Biochemist: The target is a glutaredoxin family protein from Bacillaceae, with this sequence: MLLLYTIEGCSQCHKVKGRLNSLSLPFIERNILKHKSLAAELQAINGEVVIPALRADNKIFTGCQLNKILKDENVHELHLYVDGC

The starting minibinder is: SNNESEEEKRELELLISIIETVIAKLKKEIFIIARKIIRAAEKGDDERAIKLYRKFIDKKKNLKRKIALLKKYKRELRELNN

Predicted structure:
């Protein structure tokens, strides 16, 4: 299952959502300013609060790593997280 | 319990810090866009000026929402400290 940590009005978040939708990759959006615990949750997992952040099970992709995993040559790895779990 | 209240306090403090950073960034972006609108209008590039003006309005709306959210969470933190 894919989780996307976002902030409302973030242009990079909008781009990532558009990319995931175009790839037909279902995800759950987690707006970190709407729920008190989400920023702390992200900080605990990633060591810092960086937005957007894409979480796939125990892996987290931010910044350059997020851009890399969303490229055509790498995106097949994300499909593994949406099948059956 | 006192541990649950301290955890909520830490969560609010982190959240407030993030919102303050977002507000500061939005203010800088709004200032930059305002200057770009002026330059586009001076060049007679009306299509670009209109697009930039739409972005400017959207960012100001976003800024207002973030300021309101900051005030809400600061009030909640004050209530926990009482």

Structural biologist: Every structure and binding effect we discuss is a computed prediction, not a measurement.

Biochemist: In the binder's first helix, Leu14 rests against target Ala39, Ala40 and Gln43, and Ile19 against target Leu33. How would you describe the impact of L14A+I19A on binding?

Structural biologist: Strongly negative, by prediction. No reliable bound structure emerges. Shortening both side chains probably removes too much nonpolar contact, though their separate effects are unknown.

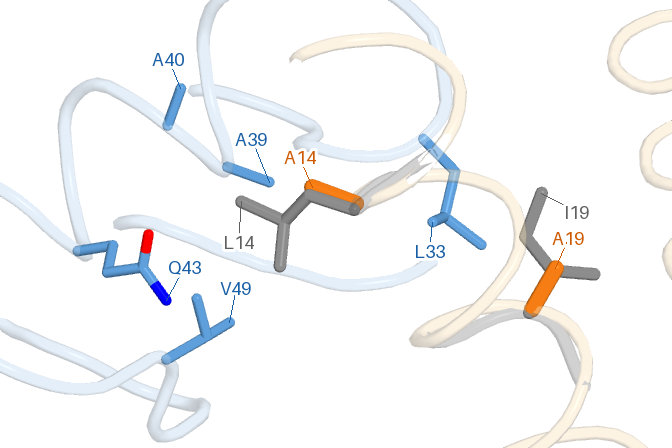
L14A+I19A on the parent's pose near target Leu33, Ala39, Ala40 and Gln43, with old side chains gray, new ones orange and target residues blue. Dashes in these pictures mark polar contacts in a single prediction; the text follows the consensus of the predictions, so the two can differ.

Biochemist: Binder Leu26 has no lasting target contact. Rank L26F against the parent: which binds more strongly?

Structural biologist: The variant is predicted to, and becomes the parent. Phe26 reaches target Gly9, which has no side chain and so plausibly lets a flat ring approach the backbone. Binder Lys59 and Asn62 also meet Gly9, and Val22 meets target Ile7, although binder Lys66 loses its salt bridge to target Glu8.

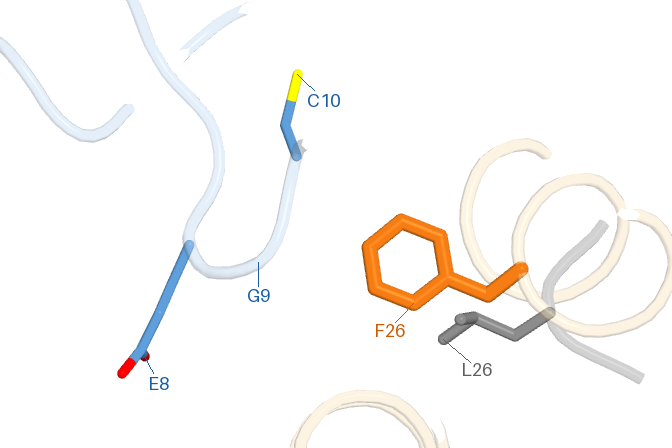
L26F beside target Glu8, Gly9 and Cys10.

Biochemist: Binder Glu11 touches target Ser37, and Ile19 touches target Leu33. Does E11Q+I19E make this a weaker binder?

Structural biologist: Yes, far weaker in the prediction, with no dependable pose. A charge beside nonpolar Leu33 could be costly, but so could losing the charge at position 11.

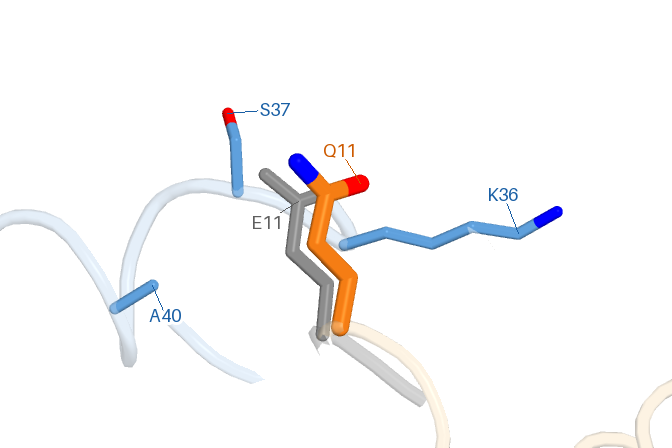
E11Q on the parent's pose, near target Lys36, Ser37 and Ala40.

Biochemist: I only have budget for variants that improve binding. E11M+R65K replaces that same glutamate and the second helix's Arg65, which pairs with target Glu8. Does it qualify?

Structural biologist: It doesn't; predicted binding goes down. Lys65 keeps no stable contact. Met11 takes over target Ala39, Ala40 and Gln43 from binder Leu14, and both now touch target Val49. Either that rearrangement or the lost salt bridge could be responsible.

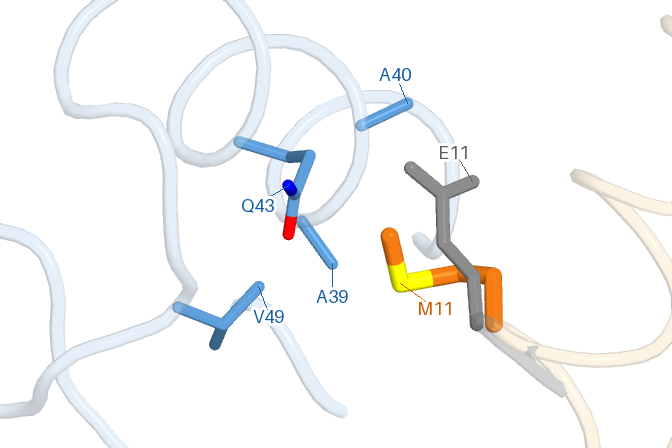
E11M near target Ala39, Ala40, Gln43 and Val49, with the parent laid onto the new pose.

Biochemist: Binder Leu15 lies against target Leu33 and Lys36, and Ile18 against target Val49. What impact does L15N+I18L have?

Structural biologist: A large negative one, most likely, as the model finds no convincing complex. Asparagine puts a polar amide on a greasy patch, and leucine branches differently from isoleucine. Either might spoil the fit.

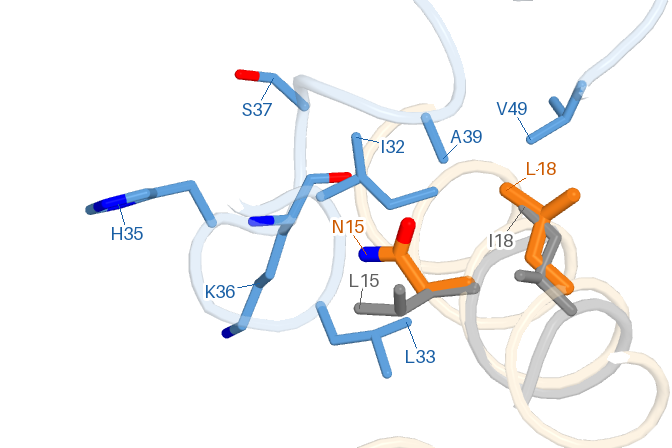
L15N+I18L on the parent's pose, near target Leu33, Lys36 and Val49.

Biochemist: I18Y alone changes that Val49 contact. How does it rank against the parent?

Structural biologist: They look equivalent in the prediction, so the parent stays. Tyr18 touches target Ile32 and Leu33 as well as Val49. There seems to be room for a ring, but the extra contact brings no evident gain.

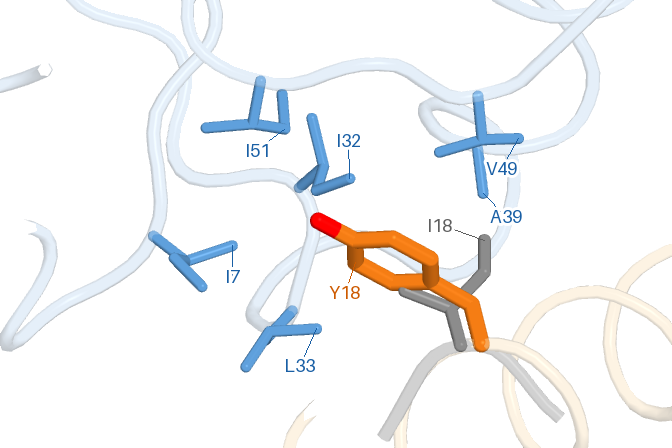
I18Y among target Ile7, Ile32, Leu33 and Val49.

Biochemist: Does E11L, replacing only the glutamate by target Ser37, weaken the binder?

Structural biologist: Yes, the computed drop is large. Leu11 settles on target Ala39 and Ala40, while binder Leu14 leaves those residues and Gln43 for Val49. As with methionine, a nonpolar side chain here appears to compete for Leu14's place.

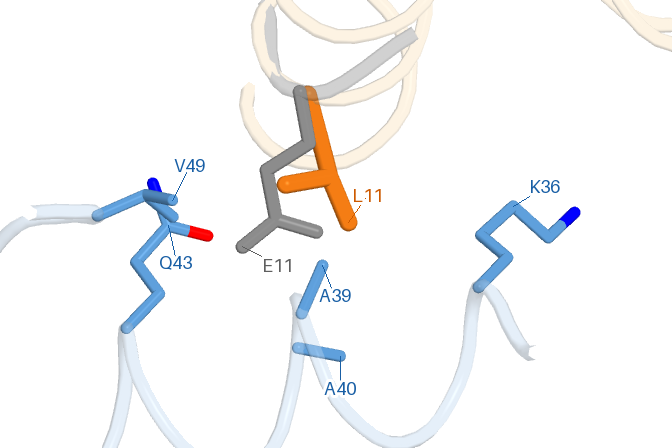
E11L near target Lys36, Ala39, Ala40 and Gln43, with the parent laid onto the new pose.

Biochemist: E11T puts a small polar residue at that Ser37 contact. Does it qualify for my budget?

Structural biologist: It doesn't; predicted binding falls sharply, and no pose is trustworthy. Polarity alone seems insufficient. Glutamate's reach, or its charge near target Lys36, may matter.

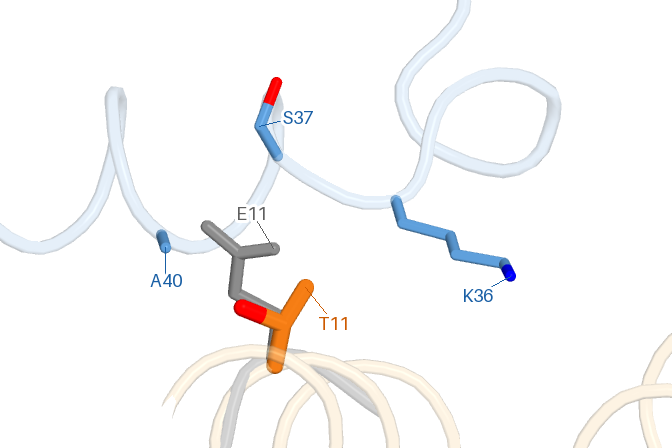
E11T on the parent's pose, near target Lys36, Ser37 and Ala40.

Biochemist: In the second helix, Lys59 hydrogen-bonds to target Ser11 and the Gly9 backbone, and Asn62 touches Gly9. How would you describe the impact of K59Q+N62H?

Structural biologist: Positive, the prediction says, and this becomes the parent. Gln59 keeps only the backbone bond, while His62 covers target Glu8 and Gly9. Binder Arg65 loses its salt bridge. A second ring against this loop may help, but the replacements aren't separated.

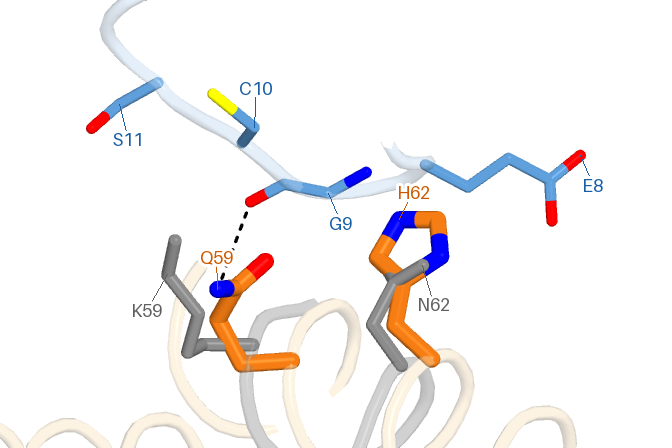
K59Q+N62H beside target Glu8, Gly9, Cys10 and Ser11.

Biochemist: Binder Ile19 contacts target Leu33, and Val22 contacts target Ile7. Which binds more strongly, I19Q+V22F or the parent?

Structural biologist: The parent, by a wide predicted margin. The variant has no credible docked arrangement. Phenylalanine may crowd Ile7, or glutamine may suit Leu33 poorly.

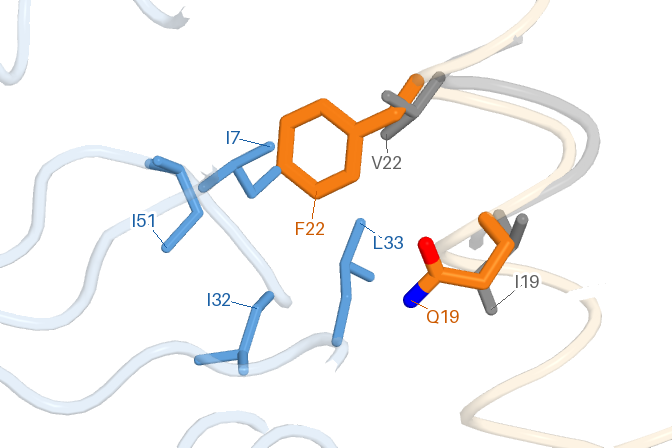
I19Q+V22F on the parent's pose, near target Ile7, Ile32 and Leu33.

Biochemist: Binder Lys61 has no regular partner on the target. Is K61R a weaker binder?

Structural biologist: Not weaker, just equivalent in the model, and the parent stays. Arg61 keeps the charge and also finds no partner, which presumably explains it.

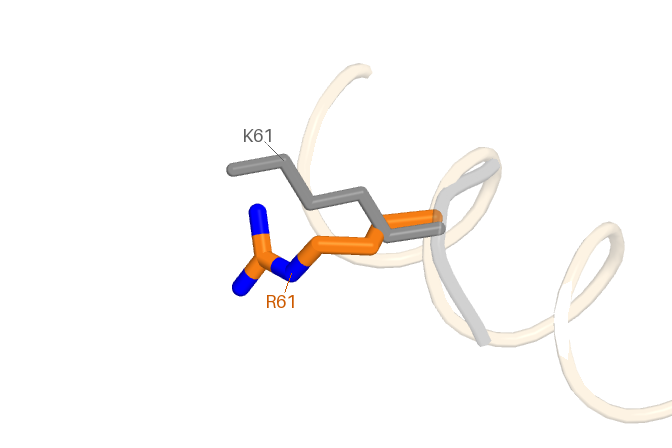
K61R, with no target residue close enough to draw.

Biochemist: Back at binder Glu11, against target Ser37, is E11P worth my budget?

Structural biologist: No; expected binding goes down. Pro11 only grazes target Lys36, and binder Glu8 loses its salt bridge to that lysine. Proline lacks glutamate's reach and charge, and may disturb the helix.

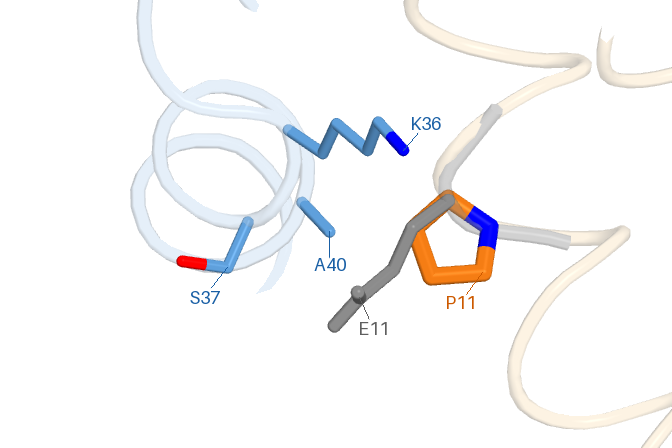
E11P near target Lys36, Ser37 and Ala40.

Biochemist: Binder Leu15 touches target Leu33 and Lys36, Ile18 touches target Val49, and Ala24 has no stable contact. What is the impact of L15V+I18V+A24P?

Structural biologist: Positive, most likely, so all three carry forward. The valines keep those partners, and Pro24 stays off the interface. Binder Leu14 adds Val49, Glu8 packs against Lys36, and Glu29 hydrogen-bonds to target Ser11, while Val22 leaves target Ile7. Smaller side chains or a proline bend might reseat the helix, but no single replacement can take the credit.

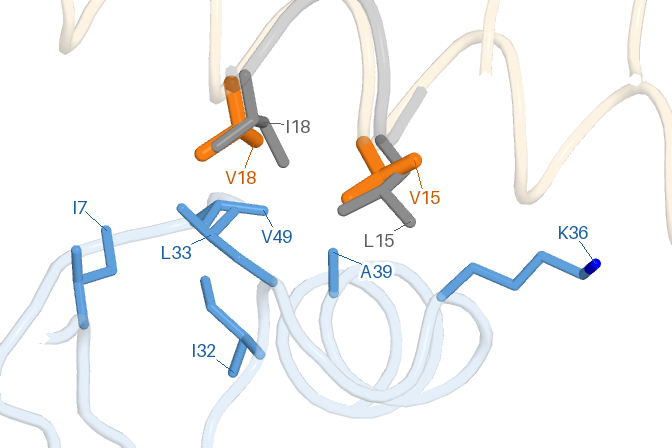
L15V+I18V near target Leu33, Lys36 and Val49.

Biochemist: Binder Glu8 and Glu76 both form salt bridges with target Lys36, and Val18 sits on target Val49. Rank E8R+V18L+E76S against the parent.

Structural biologist: The parent is predicted to bind far more strongly; the variant yields no reliable pose. Removing both acids and bringing a positive charge toward Lys36 is a plausible cause, though Leu18 may contribute.

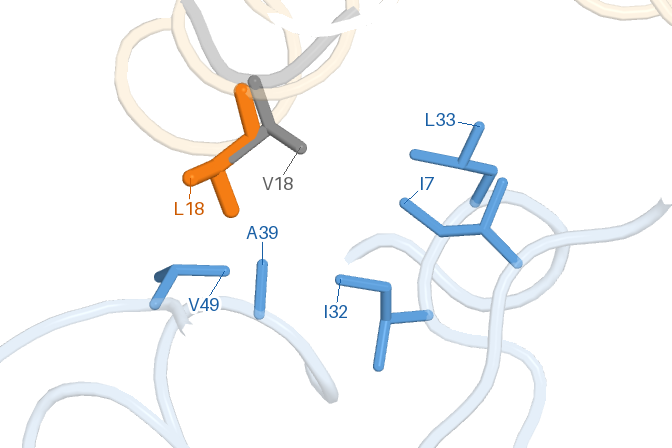
V18L on the parent's pose, near target Ile32, Leu33 and Val49.

Biochemist: Binder Leu12, Ile19 and Phe26 touch target Lys36, Leu33 and Gly9, respectively. Does L12R+I19L+F26Y weaken binding?

Structural biologist: Yes, greatly, by prediction. Leu19 keeps Leu33 and Tyr26 spreads over target Ile7, Gly9 and Cys10, but Arg12 puts a like charge beside Lys36. Binder Val15 also loses Leu33, and Leu14 loses target Val49. I suspect repulsion, although it isn't isolated.

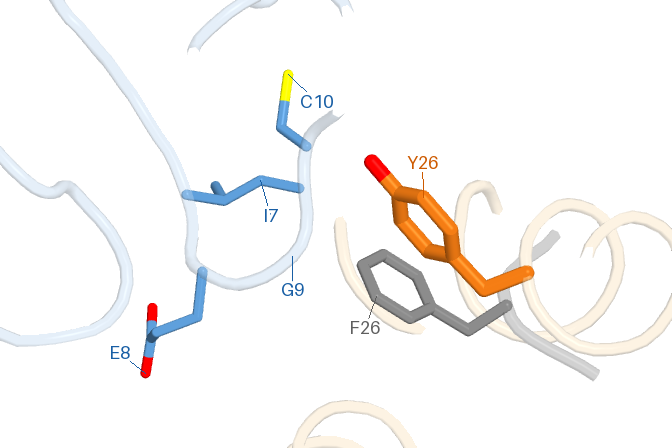
F26Y beside target Ile7, Glu8, Gly9 and Cys10.

Biochemist: Binder Ile19 rests on target Leu33, while binder Ile33 makes no consistent contact. Does I19A+I33R qualify for the budget?

Structural biologist: It qualifies; predicted binding goes up, and both are kept. Ala19 hardly reaches Leu33, and Arg33 has no stable partner. Binder Phe26 gains target Ile7 and Tyr73 bonds to the target's Lys34 backbone, while Glu29 and Gln59 lose their hydrogen bonds. These contacts don't clearly explain the gain. Since alanine is tolerated here, L14A looks the likelier problem in the first variant, though the parent differs.

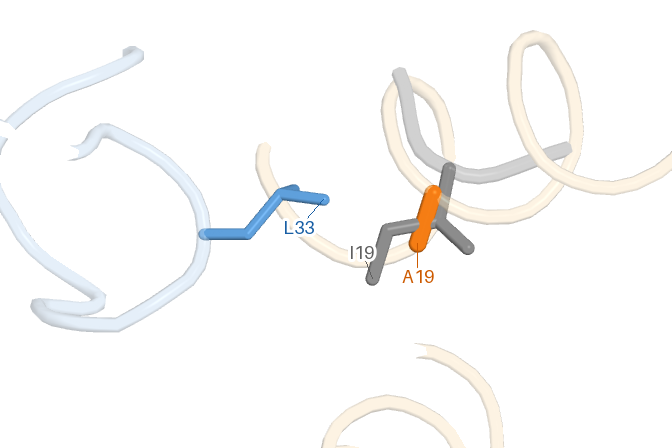
I19A beside target Leu33.

Biochemist: Which design is best overall?

Structural biologist: This last one, with a confidently modelled interface and far better predicted binding than the start. It carries L15V+I18V+I19A+A24P+L26F+I33R+K59Q+N62H: SNNESEEEKRELELVISVAETVIPKFKKEIFIRARKIIRAAEKGDDERAIKLYRKFIDQKKHLKRKIALLKKYKRELRELNN

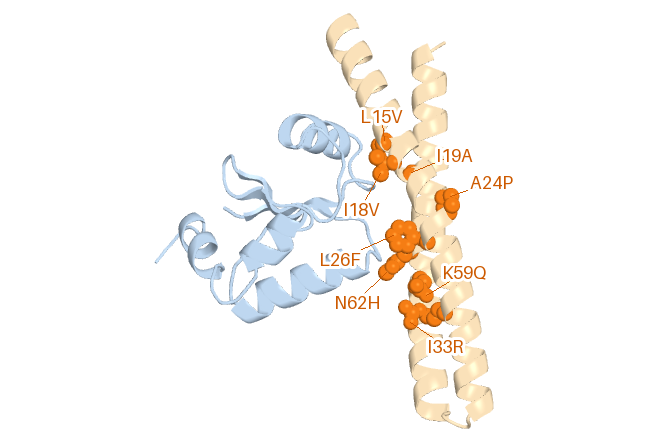
The final complex, with the target pale blue, the binder pale orange and side chains differing from the start as orange spheres.

Biochemist: So what does this target want from a binder?

Structural biologist: The predictions favor nonpolar side chains along the first helix: Leu14 on target Ala39, Ala40, Gln43 and Val49, with compact residues at 15 and 18 against Leu33 and Val49. Position 19 can be small. The second helix adds Lys66 and Leu69 against Leu33, and Tyr73 bonding to the Leu33 and Lys34 backbone.

At the target's Ile7 to Gly9 loop they favor rings, most clearly binder Phe26 and possibly His62. Around target Lys36 they favor the acids at binder positions 8 and 76, with Leu12 alongside. Glu11 is best kept by target Ser37, since every variant replacing it fares worse.

They argue against positive charge near Lys36 and nonpolar residues at 11 that displace Leu14. Polar residues at 15 or 19 and leucine at 18 also look risky, though that evidence comes only from combined replacements.